# Shaping a nanobody against a winged helix-turn-helix regulator

On this site, hydrophobic side chains lay among charged and polar ones, so a binder had to bury the first kind without stranding the second. The target was a winged helix-turn-helix transcriptional regulator from a Candidatus Saccharibacteria bacterium. Every structure here, and every gain, loss or lack of change, was a computational estimate rather than a measurement.

Target sequence: MIKTNNVEILKALADETRLRLLSKIVDSKRPTLTCEIIDSCASFLELSQPTISHHINKLVLAGILNEHKQSKQKAYTLNFMLLESIGIDIAKLSNQ

Starting nanobody: QVQLQESGGGLVQPGGSLRLSCSASGSVSIIQEMGWYRQALGKQRELVANIPGLTRKFYIDSVKGRFTISRDNAKNMVYLQMNSLKPEDTAVYFCNALINRPDNPNRADDYWGQGTQVTVSS

A model of the two together, with the target as the first chain:
């Protein structure tokens, strides 16, 4: 199992767009099932689909989002296990 | 190769209590999230409560203050303590877990139990 590097996590979080994306995911009524479709996130943030896909991929590679299948589509959920294990309260961090 | 098994459902009078349990067994890696959903007759399945991680708990408004979700990570168990039960809580209750794939820690799959009936009736 590859151990996630804390520096890589912090680098992935150090971006205004990625923090805005995470804030939306955290604020949803279903906190672990948020951006199921890239175009839903792109519409909300007023960004292009390739731009959102790029940011989501950075968060997945750092382990901050888990990618999984929901029906026939990709879905992404916050990896609270990882963030809590290193002392990051993502709700507080992404709110500002 | 992961199996979820619920227990603790049954018939109870209004105002009564039930405790649901769910165990995850098989080739279980890291469990990211555990939770409870319910489906009443003629309705869609709805989230009731979950623990997305180790410490955060979420409840829908209709059960806040009455239901308590808890998780024993060492035993791969999740529980739902249901107090002050009302007839509108009658439903089949399903355990759900989001579990990482053993070969890819950035990917996870949803698993579901078979469901346990909870009936609140006088």
């Amino acid at each position: 199992m590859i151990k996630t590097n804390n520096v890589e996590i912090l680098k992935a979080l150090a971006d205004e767009t990625r923090l805005r994306l995470l804030s939306k995911i955290v604020d949803s009524k279903r906190p672990t099932l948020t951006c199921e479709i890239i175009d839903s996130c792109a519409s909300f943030l007023e960004l292009s689909q390739p731009t959102i896909s790029h940011h989501i991929n950075k968060l997945v590679l750092a382990g901050i989002l888990n990618e999984h299948k929901q029906s026939k589509q990709k879905a992404y959920t916050l990896n609270f296990m990882l963030l809590e294990s290193i002392g990051i309260d993502i709700a507080k961090l992404s709110n500002q | 190769q992961v199996q979820l098994q619920e227990s603790g459902g049954g018939l109870v009078q209004p105002g009564g209590s039930l405790r649901l349990s769910c165990s995850a067994s098989g080739s279980v890696s890291i469990i990211q999230e555990m939770g409870w959903y319910r489906q009443a007759l003629g309705k869609q399945r709805e989230l009731v409560a979950n623990i997305p991680g180790l410490t955060r708990k979420f409840y829908i408004d209709s059960v806040k203050g009455r239901f308590t979700i808890s998780r024993d990570n060492a035993k791969n168990m999740v529980y739902l303590q249901m107090n002050s039960l009302k007839p509108e809580d009658t439903a089949v209750y399903f355990c759900n877990a989001l579990i990482n794939r053993p070969d890819n820690p950035n990917r996870a799959d949803d698993y579901w139990g078979q469901g346990t009936q909870v009936t609140v009736s006088s």

Numbering ran sequentially along each chain, without an antibody scheme. Mutations were always in the nanobody, and each variant was compared with the parent sequence, the best design at that point.

## CDR2 and CDR3 across the site

P52M + D110E greatly improved predicted binding and became the parent sequence. The starting nanobody had no reliable binding mode. Now Met52 in CDR2 lay against target Pro31 and Phe80, while Glu110 in CDR3 grazed target Arg30. A flexible, nonpolar methionine plausibly suited those two rings, but the mutations were not tested separately.

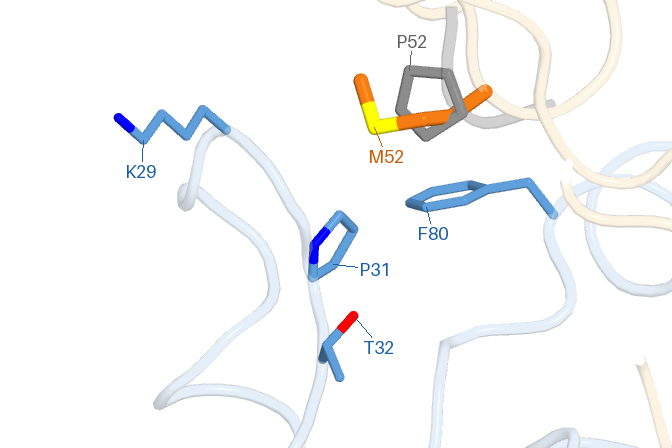
P52M near target Lys29, Pro31, Thr32 and Phe80, with the old side chain gray, the new one orange and target residues blue. In every panel, a dashed line is a polar contact in that particular model; the description keeps to bonds found in a majority of the models.

R56H + F58T + L98I + R107K lowered predicted affinity. In CDR2, position 56 left target Phe80 for Ala91, and Thr58 lost the phenylalanine's packing on target Lys29. In CDR3, Ile98 traded target His68 for Pro31, and Lys107 stayed beside target Glu67 without the arginine's salt bridge. Any of these changes could have contributed.

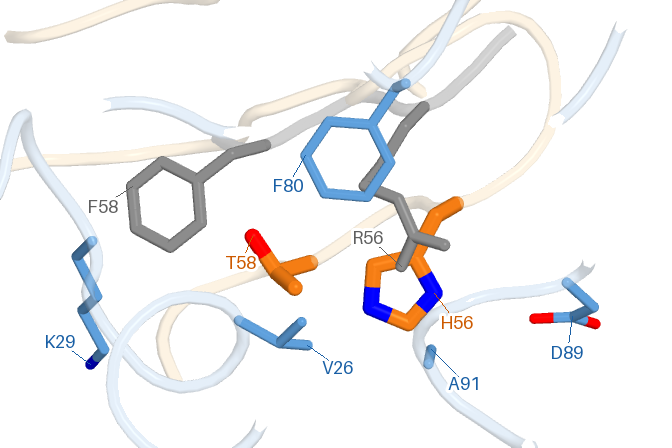
R56H + F58T near target Val26, Lys29, Phe80, Asp89 and Ala91.

F58Y left predicted binding essentially unchanged. Either ring rested on target Lys29, so the added hydroxyl seemed to offer little. Nanobody Gln32 lost its hydrogen bond to target Asn66 at no evident cost.

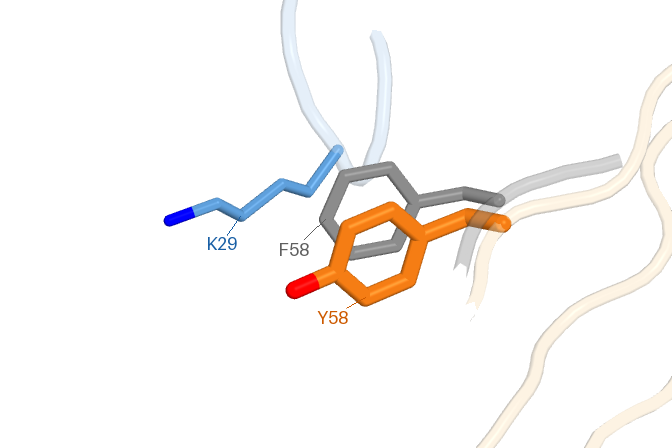
F58Y beside target Lys29.

## CDR1 and CDR2 around target Phe80 and Met81

With I31R + Q32R + F58N + A108H, predicted affinity fell sharply and no dependable complex emerged. In the parent sequence, Ile31 in CDR1 had brushed target Met81, and Gln32 had hydrogen-bonded to target Asn66 and Asn79. Arginines may have crowded this patch, though the ring at 58 and the small CDR3 residue at 108 were replaced too.

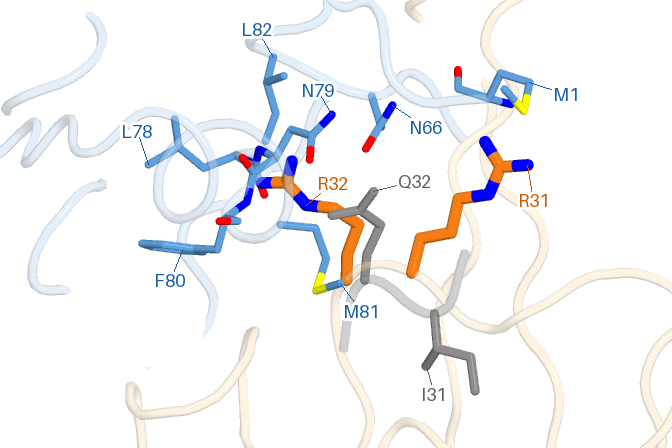
Q32R + I31R laid onto the earlier pose, near target Asn66, Asn79, Phe80 and Met81.

G53E + F58L + R107N + A108G greatly reduced predicted binding, leaving the docking uncertain. Gly53 in CDR2 had lain just within reach of target Phe80, Met81 and Glu84, so a glutamate risked both crowding and charge repulsion. Arg107's salt bridge to target Glu67 was also forfeited, and no single cause could be assigned.

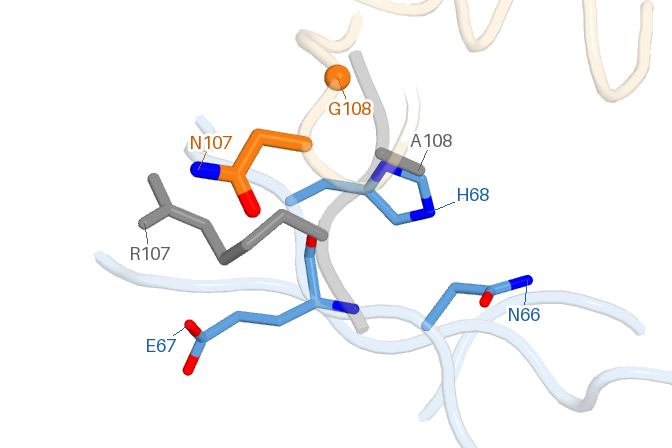
A108G + R107N near target Asn66, Glu67 and His68.

G53Q alone made predicted affinity much lower, with no settled pose. Glutamine is neutral, so charge was not needed to explain a loss here. The position probably lacked room, or needed a backbone shape that glycine adopts easily.

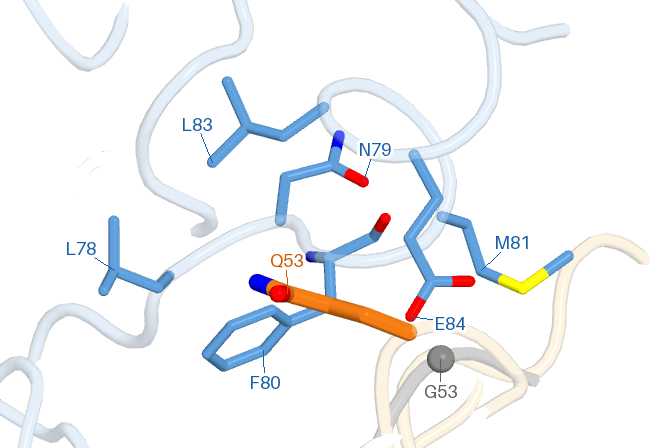
G53Q laid onto the earlier pose, near target Phe80, Met81 and Glu84.

L54K + R56H was expected to hurt. Lys54 kept the leucine's contact with target Met81 and its backbone hydrogen bond to target Glu84, and His56 added a bond to that glutamate. Elsewhere, nanobody Leu47 left target Lys29, and Gln32 and the Pro105 backbone lost bonds to target Asn66. The new hydrogen bond apparently did not compensate.

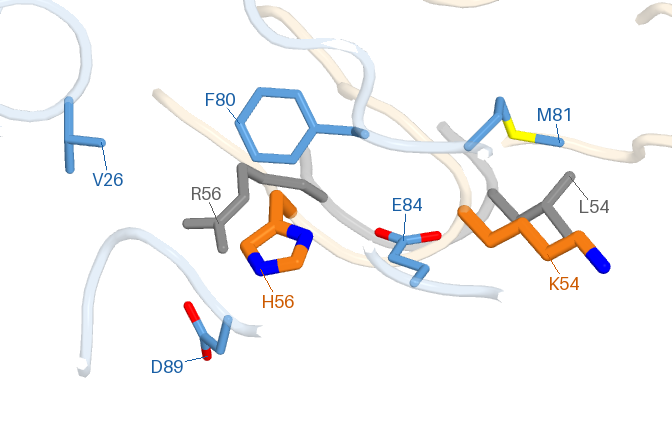
R56H + L54K near target Val26, Phe80, Met81, Glu84 and Asp89.

Predicted affinity stayed about level with R56K + F58Y. Lys56 still lay on target Phe80 and bonded to the backbone of target Val26, while Tyr58 stayed on target Lys29. Lysine's long, positively charged chain seemed a fair substitute for arginine.

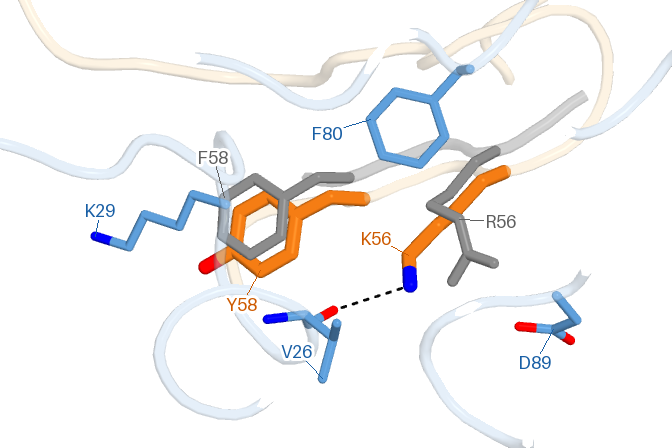
R56K + F58Y near target Val26, Lys29, Phe80 and Asp89.

G53M sharply decreased predicted affinity, and the nanobody could not be placed reliably. A nonpolar side chain did no better than glutamine beside target Phe80 and Met81, again pointing to space or backbone shape.

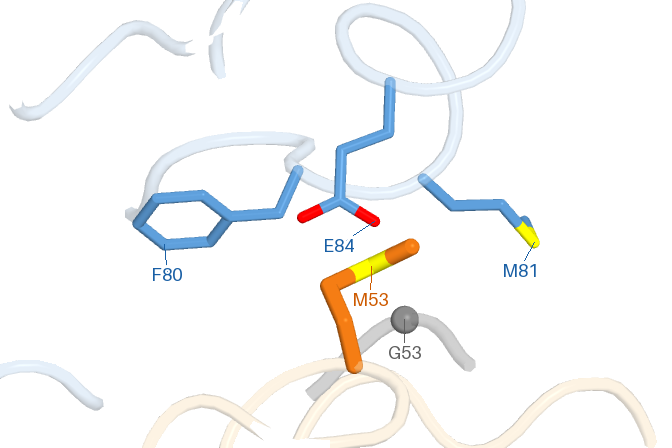
G53M near target Phe80, Met81 and Glu84.

For I31D, predicted binding was greatly reduced and the pose became uncertain. Ile31 had only skimmed target Met81, too little contact to explain the loss. It may have supported the fold of CDR1, or a carboxylate may have been costly to desolvate there.

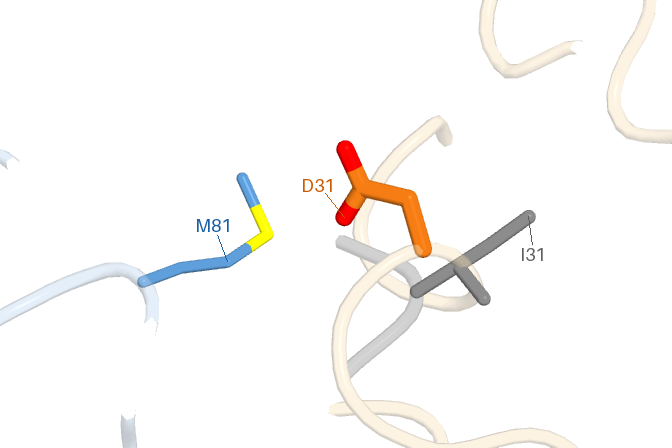
I31D beside target Met81.

## CDR loops between target Glu67 and Glu84

Q32H + G53V + T55H + N106K was expected to hurt badly and gave no convincing complex. It replaced the hydrogen-bonding side chains of Gln32 and Thr55, the latter a partner of target Glu84. It also altered Asn106, which had touched target Val60 and paired with the backbone of target Glu67. Given the earlier variants, losing Gly53 might have been enough.

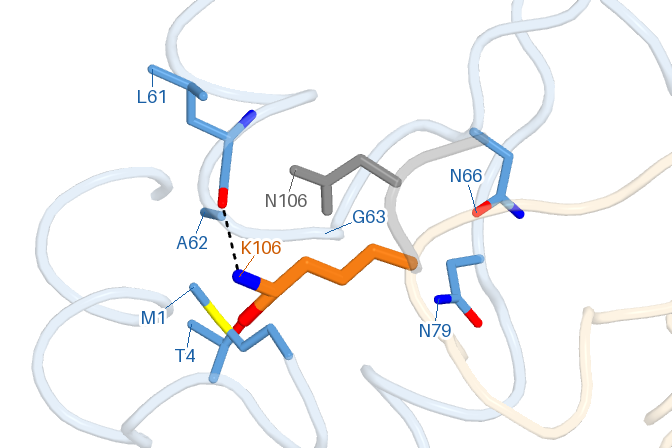
N106K near target Leu61, Ala62, Gly63, Asn66 and Asn79.

Predicted affinity was far lower for M52F + T55S + N100F + A108S, which had no well-defined pose. The serines could in principle have kept Thr55's bond to target Glu84 and Ala108's backbone bond to target Glu67. The phenylalanines added bulk beside target Phe80 and Asn66, but the cause remained unresolved.

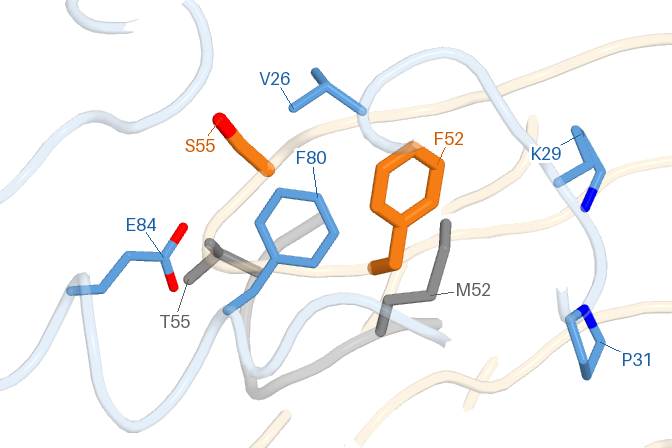
M52F + T55S near target Val26, Lys29, Pro31, Phe80 and Glu84.

G53Q + R56F strongly reduced predicted binding, without a trustworthy pose. G53Q had done this alone, so the variant said little about a ring replacing Arg56 against target Phe80.

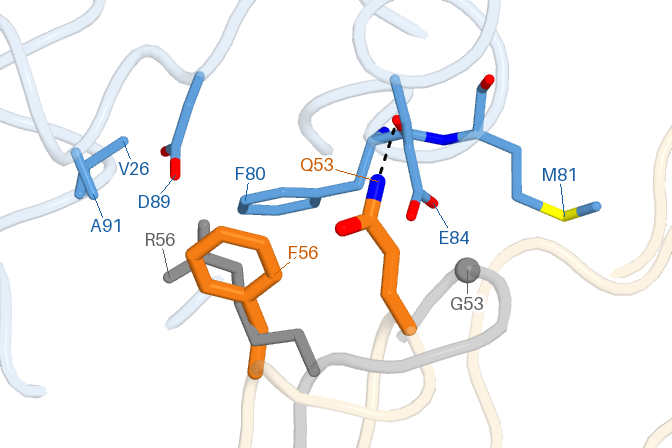
R56F + G53Q near target Val26, Phe80, Met81 and Glu84.

I31H + L54N + N100R + R107Y brought a large decrease in predicted affinity and no clear docking. It removed hydrophobic side chains beside target Met81, enlarged a residue grazing target Asn66, and gave up the salt bridge to target Glu67. Their effects could not be separated.

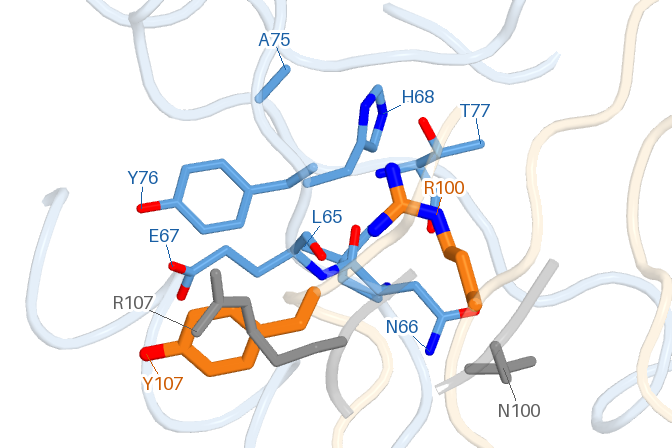
N100R + R107Y laid onto the earlier pose, near target Asn66, Glu67, His68 and Thr77.

A108V increased predicted affinity and became the parent sequence. Valine kept alanine's backbone hydrogen bond to target Glu67 and added packing on target Asn66 and His68. Its branched side chain favors extended backbones and probably filled spare room along this strand. Nanobody Gln32 also shifted from target Asn66 to the backbone of target Phe80 and Met81, though that shift had accompanied neutral and weaker variants too.

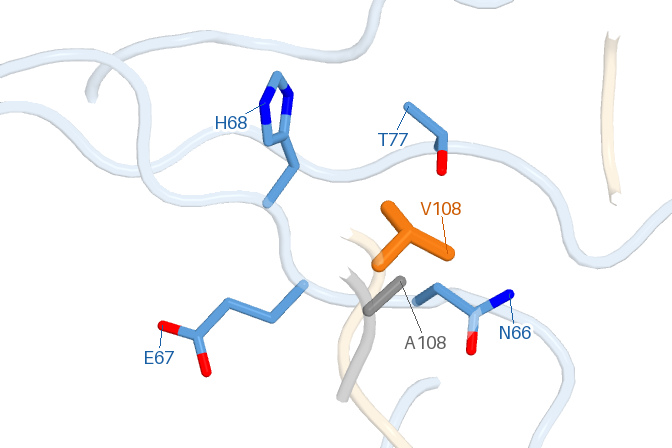
A108V near target Asn66, Glu67, His68 and Thr77.

## Contacts with the target's loops and strands

With M52F, predicted binding was about unchanged. Phenylalanine covered target Pro31 and Phe80 as methionine had, suggesting that either large nonpolar side chain would serve. Nanobody Glu33 lost contact with target Thr32 without an apparent penalty.

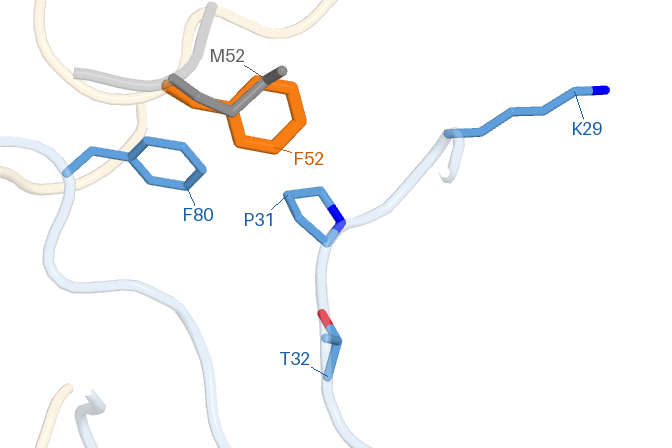
M52F near target Lys29, Pro31, Thr32 and Phe80.

Q32N + R56L + F58Y + P105R gave lower predicted affinity. The shorter Asn32 still bonded to the target backbone but lost the hydrogen bond to target Asn79 and the packing on Met81. Leu56 stayed on target Phe80, Tyr58 moved from target Pro31 to a bond with the Lys29 backbone, and Arg105 in CDR3 only brushed the surface. Losing proline's rigidity may also have mattered.

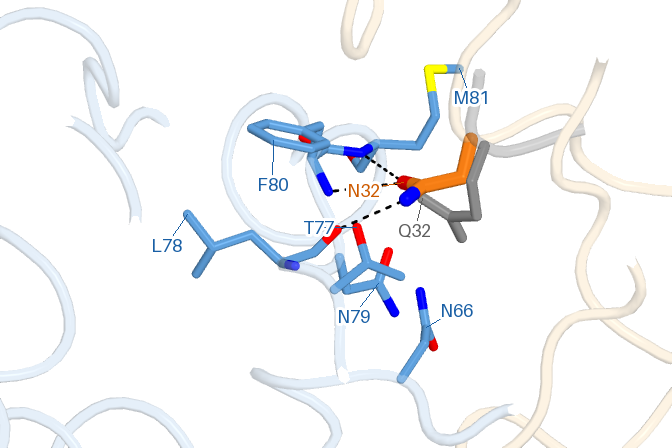
Q32N near target Asn66, Leu78, Asn79, Phe80 and Met81.

Predicted binding improved with K57I + F58Y + N106R + R107I, which became the parent sequence. Position 57 made no lasting contact before or after, and the ring at 58 moved from target Pro31 to Lys29. Arg106 kept the asparagine's packing on target Val60 and backbone bond to Glu67, while Ile107 left target Glu67 for Lys69. Nanobody Glu33, Leu47 and Asn50 also gained contacts, so the benefit may have come from a broader resettling.

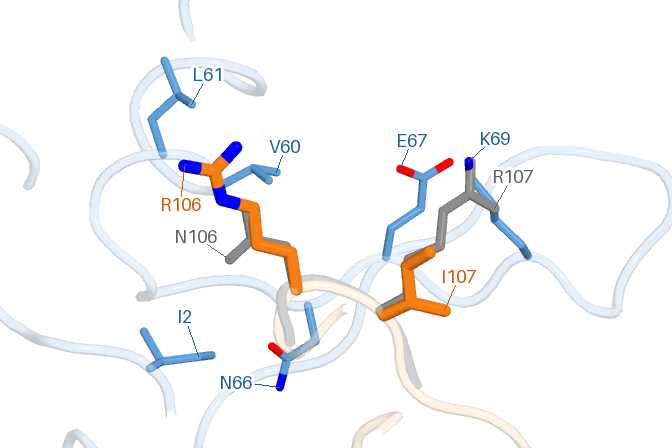
N106R + R107I near target Val60, Leu61, Asn66, Glu67 and Lys69.

S29G + Q32N reduced predicted binding. Position 29 in CDR1 had no steady partner either way, and Asn32 reproduced the glutamine's contacts. However, nanobody Glu33 and Tyr37 lost their bonds to target Arg30, and Asn50 lost its bond to the target Lys29 backbone. A shorter side chain or a looser CDR1 may have shifted the nanobody.

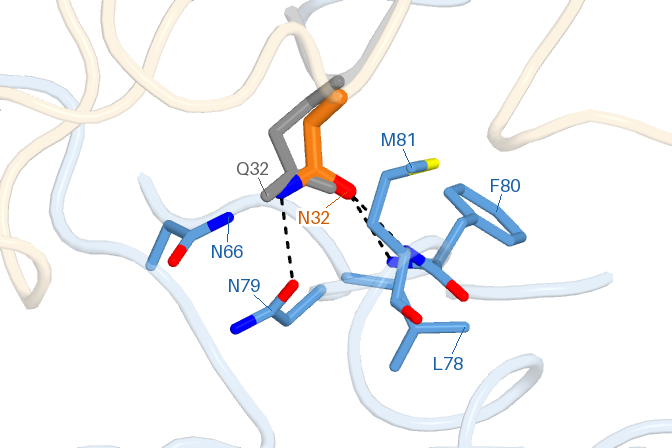
Q32N near target Asn66, Leu78, Asn79, Phe80 and Met81.

## The assembled interface

The best design carried P52M + K57I + F58Y + N106R + R107I + A108V + D110E. Its modelled interface was well defined, and its predicted affinity was far higher than at the start.

Final nanobody: QVQLQESGGGLVQPGGSLRLSCSASGSVSIIQEMGWYRQALGKQRELVANIMGLTRIYYIDSVKGRFTISRDNAKNMVYLQMNSLKPEDTAVYFCNALINRPDNPRIVDEYWGQGTQVTVSS

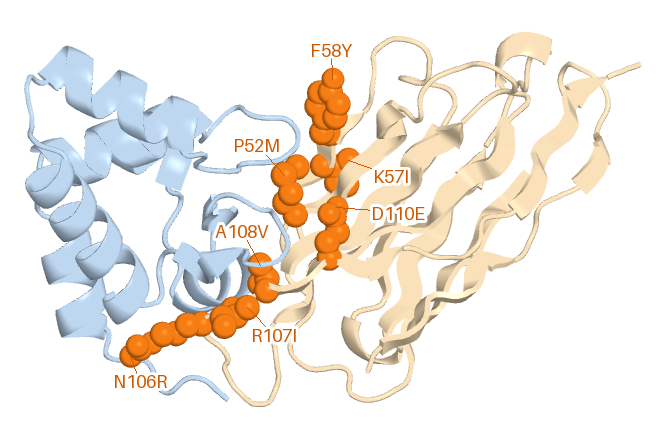
The final complex, with the target pale blue, the nanobody pale orange and side chains that differ from the start as orange spheres.

The predictions favored a large nonpolar side chain at nanobody position 52, over target Pro31 and Phe80, and an aromatic ring at 58 beside target Lys29. Around target Phe80, Met81 and Glu84, the best design kept Gln32 and Thr55 for hydrogen bonding, Leu54 for packing, and a long basic residue at 56.

Along the target strand, the models favored backbone pairing from nanobody positions 106 and 108 to target Glu67, with a compact, branched valine at 108. A salt bridge from position 107 appeared dispensable. Target Arg30 was met by the nanobody's acidic Glu33 and Glu110 and its polar Tyr37 and Asn96.

The clearest things to avoid were replacing Gly53 and putting aspartate in place of Ile31, although both residues made only slight contact with the target. Every variant that changed Gln32 also had lower predicted affinity, but always alongside other mutations.